User: How can a small protein cover a surface where exposed hydrophobic side chains lie among polar groups that still need hydrogen-bond partners? My target is a DUF6916 domain-containing protein from Flavobacterium.

Target sequence: MDITLLSVNNFNSLLNTIFVIKISEEVQLDAELISATEFNSYSPLERTPFSLVFRTQQKDEYYEQGIFTVIHPQEGNLELFLTPLGFDEVGMKYEAVFS

Starting 79-residue minibinder: LPPEVIRFFEAIFGPEEIAANMDVLEDAFREKVETGEPLQFIVVRPGEPPDSPEGRRKAILRRALALIVQHPEFVELLQ

Predicted complex (target, then binder):
Amino acid sequence: MDITLLSVNNFNSLLNTIFVIKISEEVQLDAELISATEFNSYSPLERTPFSLVFRTQQKDEYYEQGIFTVIHPQEGNLELFLTPLGFDEVGMKYEAVFS
Amino acid sequence: LPPEVIRFFEAIFGPEEIAANMDVLEDAFREKVETGEPLQFIVVRPGEPPDSPEGRRKAILRRALALIVQHPEFVELLQ
């Protein structure tokens, strides 16, 4: 799918579902989509910027920022730049930002 | 920072947020321009609480980096 055409609404129905983050051809992580949040836009943009937060079950390790294939169960693959946010009681969280 | 990049960040995060964090943005991106290293090497470390002053500064840097990487036209302006 073309990520420039996606909006936060495309992800609202997917909250709390499991995606797969492909770290490499051999390493994949299950990740729950735990938030989809619009920023407040301060000028007319074609798409309101928003962020997604994915949470894995990694307890004490994490992957550095990078571009990863994130597999959507119904929409196919997206190439997303993910950055690590920090651990919570479940695992490491990663953020993708759309503008 | 180039004015077009500043305006892009302001359109997304607001001029007050950008003004409050301009120093961290200038330091990270200016150092990168001076060294010539790829922008993806600006390391954003996890672990800061998002609501502390340092957590907010890390969050704005992380998000600004993520947005710039997705916009090759702005990457070129930073070179």
């Amino acid at each position: 799918m073309d990520i420039t055409l996606l909006s936060v609404n495309n992800f609202n129905s997917l909250l709390n579902t499991i995606f797969v983050i492909k770290i490499s051809e051999e390493v994949q992580l299950d990740a729950e989509l735990i938030s989809a949040t619009e920023f407040n836009s301060y000028s007319p943009l074609e798409r309101t910027p928003f962020s997604l937060v994915f949470r894995t079950q990694q307890k004490d390790e994490y992957y550095e920022q990078g571009i990863f294939t994130v597999i959507h169960p119904q929409e196919g693959n997206l190439e997303l730049f993910l950055t690590p946010l920090g651990f919570d009681e479940v695992g490491m969280k990663y953020e993708a930002v759309f503008s | 920072l180039p004015p077009e990049v500043i305006r892009f960040f302001e359109a997304i995060f607001g001029p007050e947020e950008i003004a409050a964090n301009m120093d961290v943005l200038e330091d990270a991106f200016r150092e990168k321009v001076e060294t010539g290293e790829p922008l993806q090497f600006i390391v954003v470390r996890p672990g800061e609480p998002p609501d502390s002053p340092e957590g907010r500064r890390k969050a704005i840097l992380r998000r600004a980096l993520a947005l710039i990487v997705q916009h090759p036209e702005f990457v070129e302006l930073l070179q």

Model: It has to fit the nonpolar patches while compensating polar groups for the water they lose. All structures and binding effects discussed here are predicted by a model, so none should be taken as an experimental result. Each round mutates the template, meaning the best binder so far, and is judged against it.

User: What do F8Y and R63H do together?

Model: Computed binding goes up, and the pair enters the template. In the binder's first helix, Phe8 only grazes target Ser99, whereas Tyr8 rests against target Pro44 and Leu45. In its third helix, His63 gives up arginine's salt bridge to target Glu95, keeps target Phe39 and adds target Pro49 and Val97. Both rings may suit these nonpolar neighbours, but the binder also shifts, and neither mutation can be credited alone.

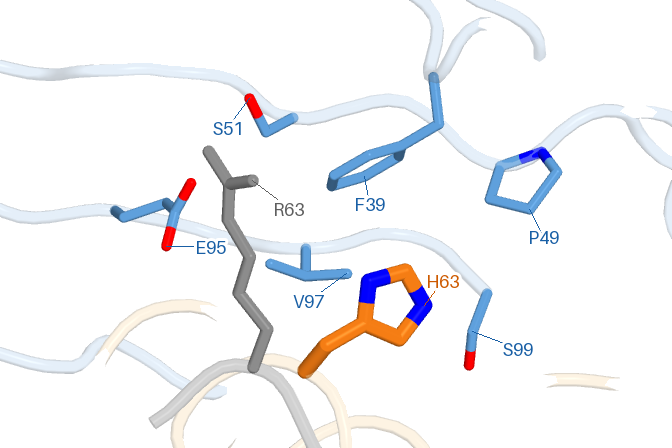
R63H beside target Phe39, Pro49, Glu95 and Val97, with the old side chain gray, the new one orange and target residues blue. Throughout, dashed lines are the polar contacts of just the one model drawn; the discussion ignores those that don't recur across predictions.

User: What about V43P?

Model: Computed binding is essentially unchanged, so the template keeps valine. In this binder loop, both residues touch target Tyr62, Pro84 and Met92. Proline loses target Leu85, while binder Val44 gains a backbone hydrogen bond to it, possibly an even trade.

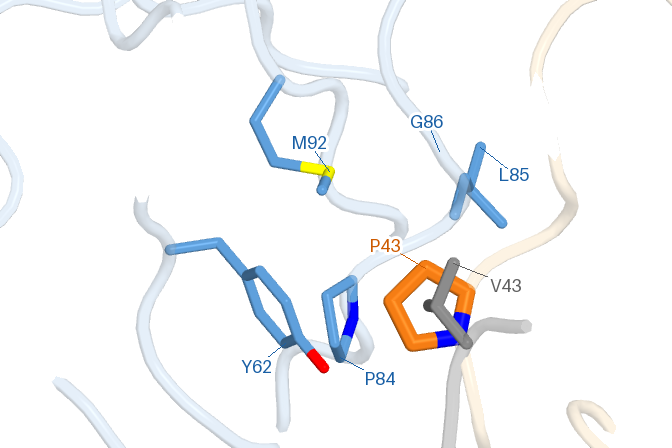
V43P with target Tyr62, Pro84, Leu85 and Met92.

User: How does H71T fare?

Model: It is far less likely to bind, by the model, and is dropped. Binder His71, just past the third helix, touches target Leu45 and hydrogen-bonds to the backbone of target Ser99. The threonine variant cannot be placed reliably, perhaps because its shorter side chain cannot span those partners.

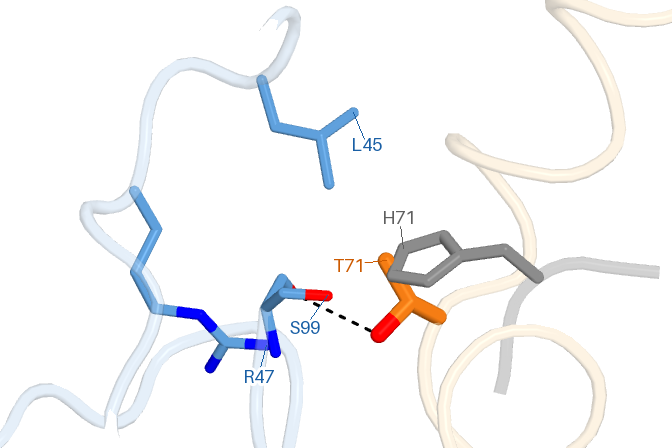
H71T near target Leu45 and Ser99.

User: And A66F with V69W?

Model: The pair underperforms in silico and is not kept. On the binder's third helix, Phe66 adds target Phe81 to alanine's contact with target Val97. Binder Trp69 retains valine's target partners, Ile67 and Phe81, and reaches Ile3 and Leu80 too. However, binder Tyr8, Gln40 and Gln70 lose contacts, suggesting that the added bulk disturbs the fit elsewhere.

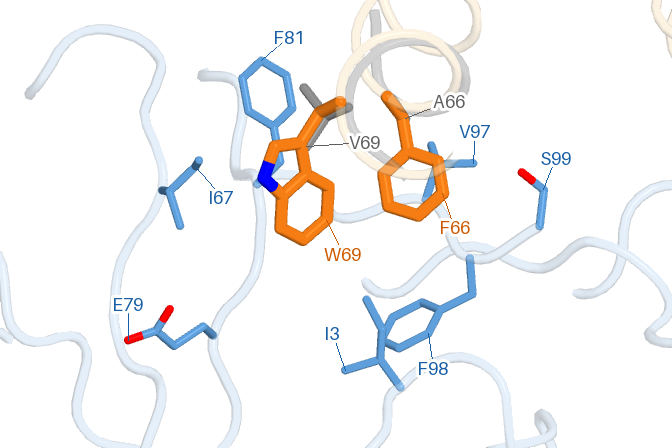
A66F and V69W among target Ile3, Ile67, Phe81 and Val97.

User: What happens with R62F?

Model: Computed binding falls sharply, so arginine stays. From the third helix, binder Arg62 lies against target Thr83 and Leu85 and forms a salt bridge with target Glu95. Phenylalanine offers nonpolar surface but no charge, which may explain why no dependable complex emerges.

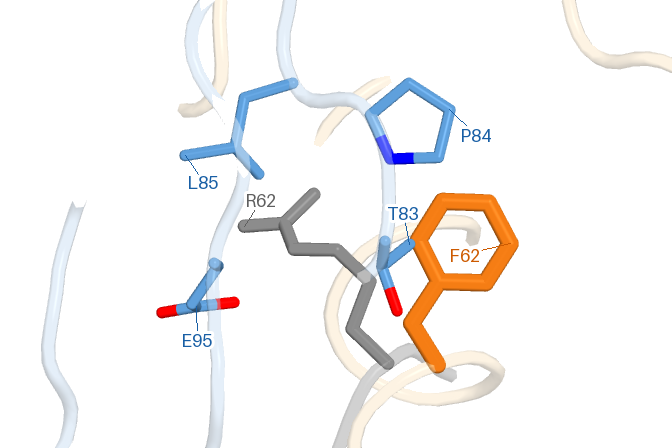
R62F with target Thr83, Leu85 and Glu95.

User: And R62G, at the same position?

Model: This variant is less likely to bind, by the model, and the template stands. Glycine loses arginine's contacts and only brushes target Phe81 as the binder shifts. The setback is milder than with phenylalanine, so a gap may be easier to accommodate than a mismatched ring.

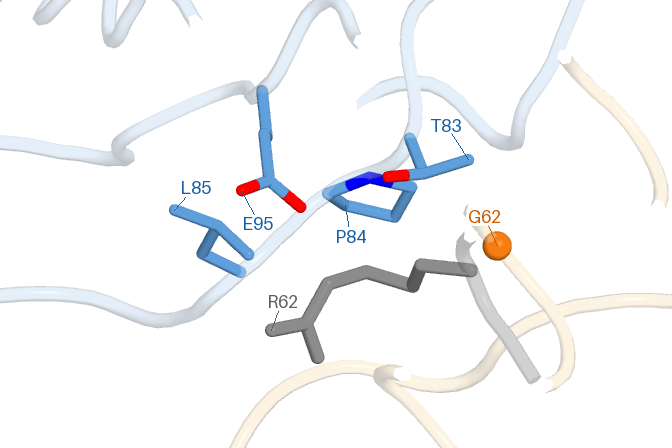
R62G near target Thr83, Leu85 and Glu95.

User: What comes of Q40E plus A59R?

Model: Together they underperform badly in silico and are discarded. Binder loop residue Gln40 touches target Glu64 and Gln65, hydrogen-bonding to the former, while Ala59 in the binder's third helix has no stable partner. Glutamate could repel target Glu64, but there is no trustworthy structure for the variant, and the new arginine may also contribute.

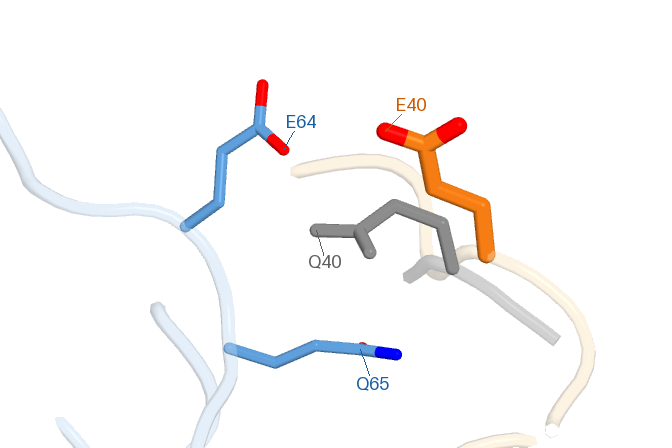
Q40E beside target Glu64 and Gln65.

User: How about L65N?

Model: Computed binding goes down, so leucine remains. Binder Leu65, on the third helix, sits against target Phe81. Asparagine keeps that contact and adds a hydrogen bond to target Gln65, but binder Gln40 loses its packing. The bond probably does not repay placing a polar amide against an aromatic patch.

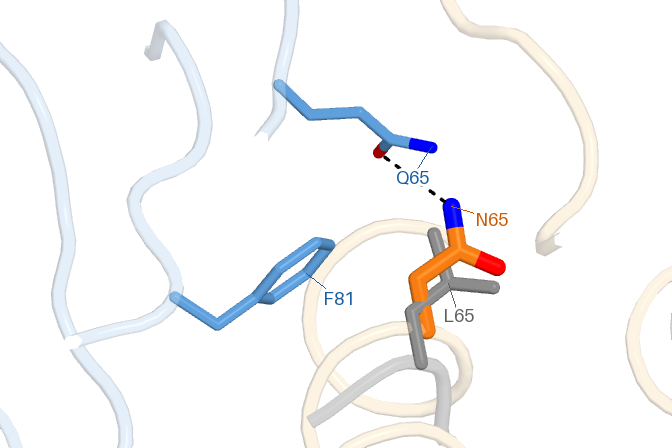
L65N with target Gln65 and Phe81.

User: What does V43I do?

Model: It performs about the same in silico, leaving the template unchanged. Isoleucine meets target Gln65 instead of valine's target partners Tyr62, Pro84, Leu85 and Met92. This loop seems to tolerate more than one arrangement.

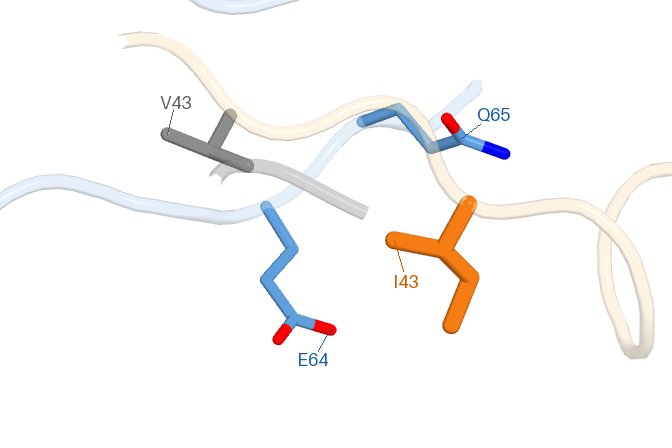
V43I near target Glu64 and Gln65, with the old binder laid onto the new pose.

User: And A66Y?

Model: The model makes it much less likely to bind, and it is set aside. Binder Ala66 tucks against target Val97, while the tyrosine variant has no convincing placement. Along with the round containing A66F, this suggests little room for a ring here.

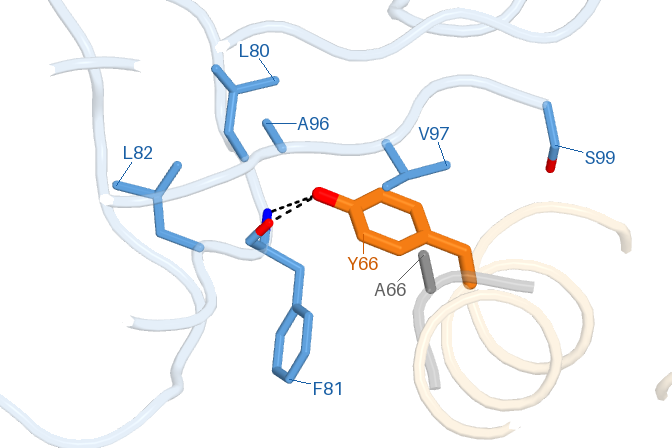
A66Y among target Phe81, Val97 and Ser99.

User: What is the effect of F41A?

Model: It outperforms the template in silico and is carried forward. This binder loop position keeps its backbone hydrogen bond to target Gln65, while its packing moves from target Pro84 to Thr83. Binder Val44 also gains a backbone hydrogen bond with target Leu85. A smaller side chain may let the loop settle better along the target strand.

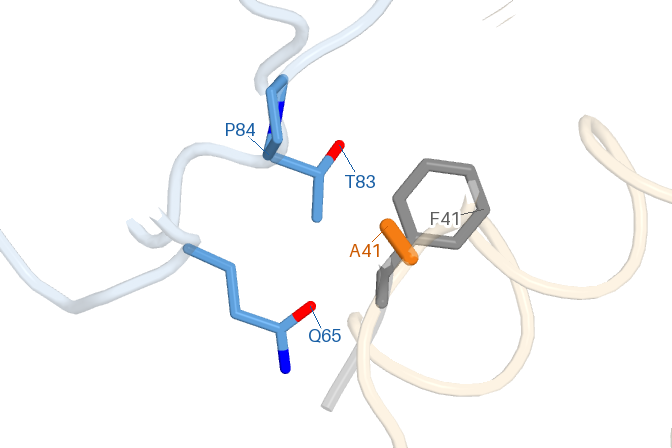
F41A beside target Gln65, Thr83 and Pro84.

User: How does R62P compare with that template?

Model: Computed binding drops steeply, and the mutation is rejected. No reliable complex is predicted. Proline cannot reproduce arginine's salt bridge to target Glu95 and, lacking a backbone amide hydrogen, may also distort the helix.

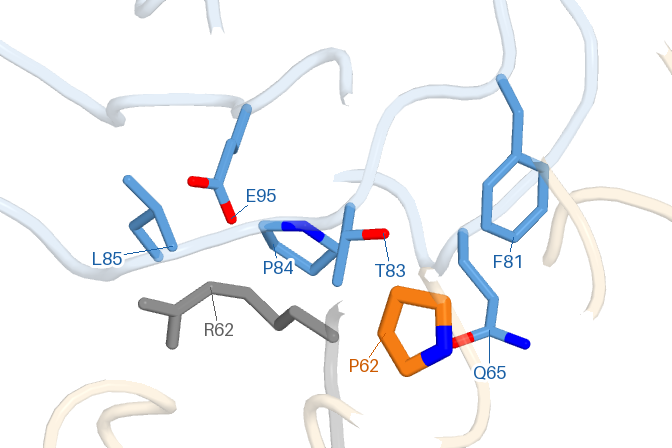
R62P with target Thr83, Leu85 and Glu95.

User: What about R62N combined with Q70L?

Model: That design is far less likely to bind, by the model, so neither is kept. Binder Asn62 hydrogen-bonds to target Thr83 and Glu95 but loses the salt bridge and the contact with target Leu85. Further along the helix, binder Gln70 hydrogen-bonds to the backbone of target Val97 and Ser99, whereas leucine merely skims Val97. Either loss could matter, and this round cannot separate them.

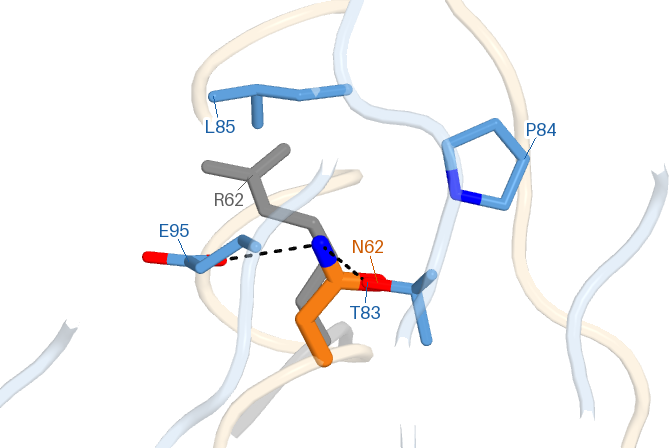
R62N near target Thr83, Leu85 and Glu95.

User: What does V43P do on the current template?

Model: Computed binding rises, and proline joins the template. It keeps valine's contacts with target Tyr62 and Pro84 and loses target Met92. Elsewhere, binder Tyr8 gains target Ser99 and binder Gln70 gains target Phe98. The mutation was neutral before F41A, so proline's rigidity may help only in the loop shape that alanine permits.

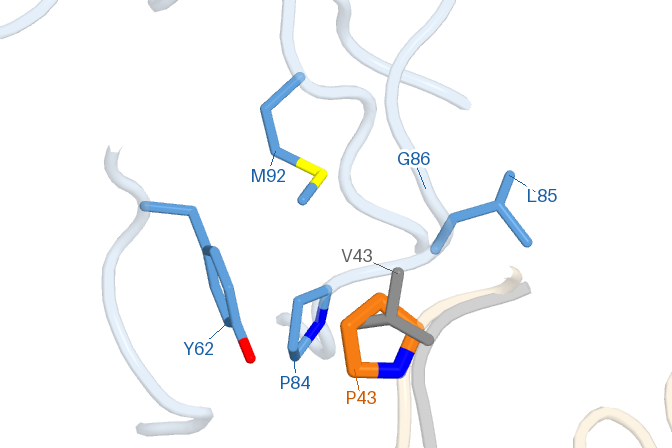
V43P beside target Tyr62, Pro84 and Met92.

User: And A41G?

Model: It underperforms by a wide margin in silico, so alanine stays. Glycine preserves the backbone hydrogen bond to target Gln65 but loses the packing against target Thr83, and probably loosens the loop. A methyl group seems a better fit than either a ring or no side chain.

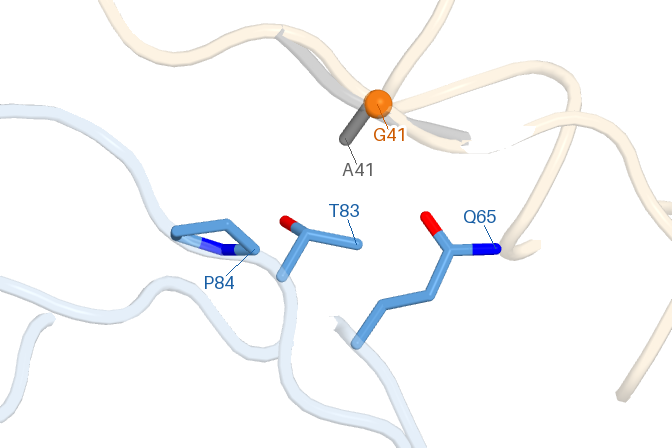
A41G with target Gln65, Thr83 and Pro84.

User: How does V44L turn out?

Model: It is more likely to bind, by the model, and becomes the template. Valine and leucine make the same backbone hydrogen bond from the binder loop to target Leu85, so the contacts do not explain the gain.

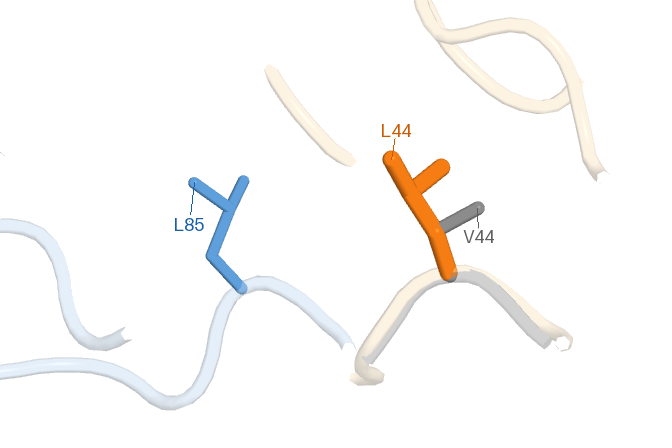
V44L beside target Leu85.

User: Which design is best overall, and what does this target want from a binder?

Model: The variant carrying F8Y, F41A, V43P, V44L and R63H ranks highest and far outperforms the start in silico.

Its sequence: LPPEVIRYFEAIFGPEEIAANMDVLEDAFREKVETGEPLQAIPLRPGEPPDSPEGRRKAILRHALALIVQHPEFVELLQ

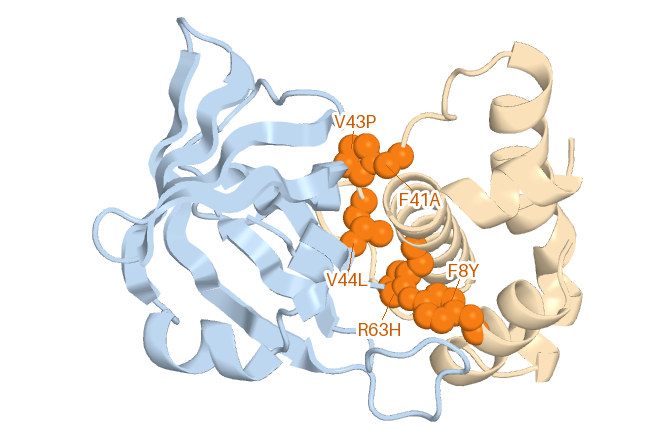
The whole final complex, with the target pale blue, the binder pale orange and side chains that differ from the start as orange spheres.

The predictions favor a binder loop whose backbone hydrogen-bonds to target Gln65 and Leu85, with a small Ala41, a rigid Pro43 alongside it, and Leu44.

On the binder's third helix, they favor Arg62 for its charge pairing with target Glu95, and modest nonpolar side chains at 65, 66 and 69 over target Ile67, Phe81 and Val97. Binder Gln70 and His71 supply hydrogen bonds to the target's terminal backbone. Binder Tyr8 and His63, favored as a pair, cover the patch around target Phe39, Pro44 and Pro49.

The predictions argue against replacing binder Arg62, shortening His71 to threonine, or placing glycine at 41, asparagine at 65 or a large ring at 66. Extra contacts at one position are worth weighing against what the rest of the interface loses.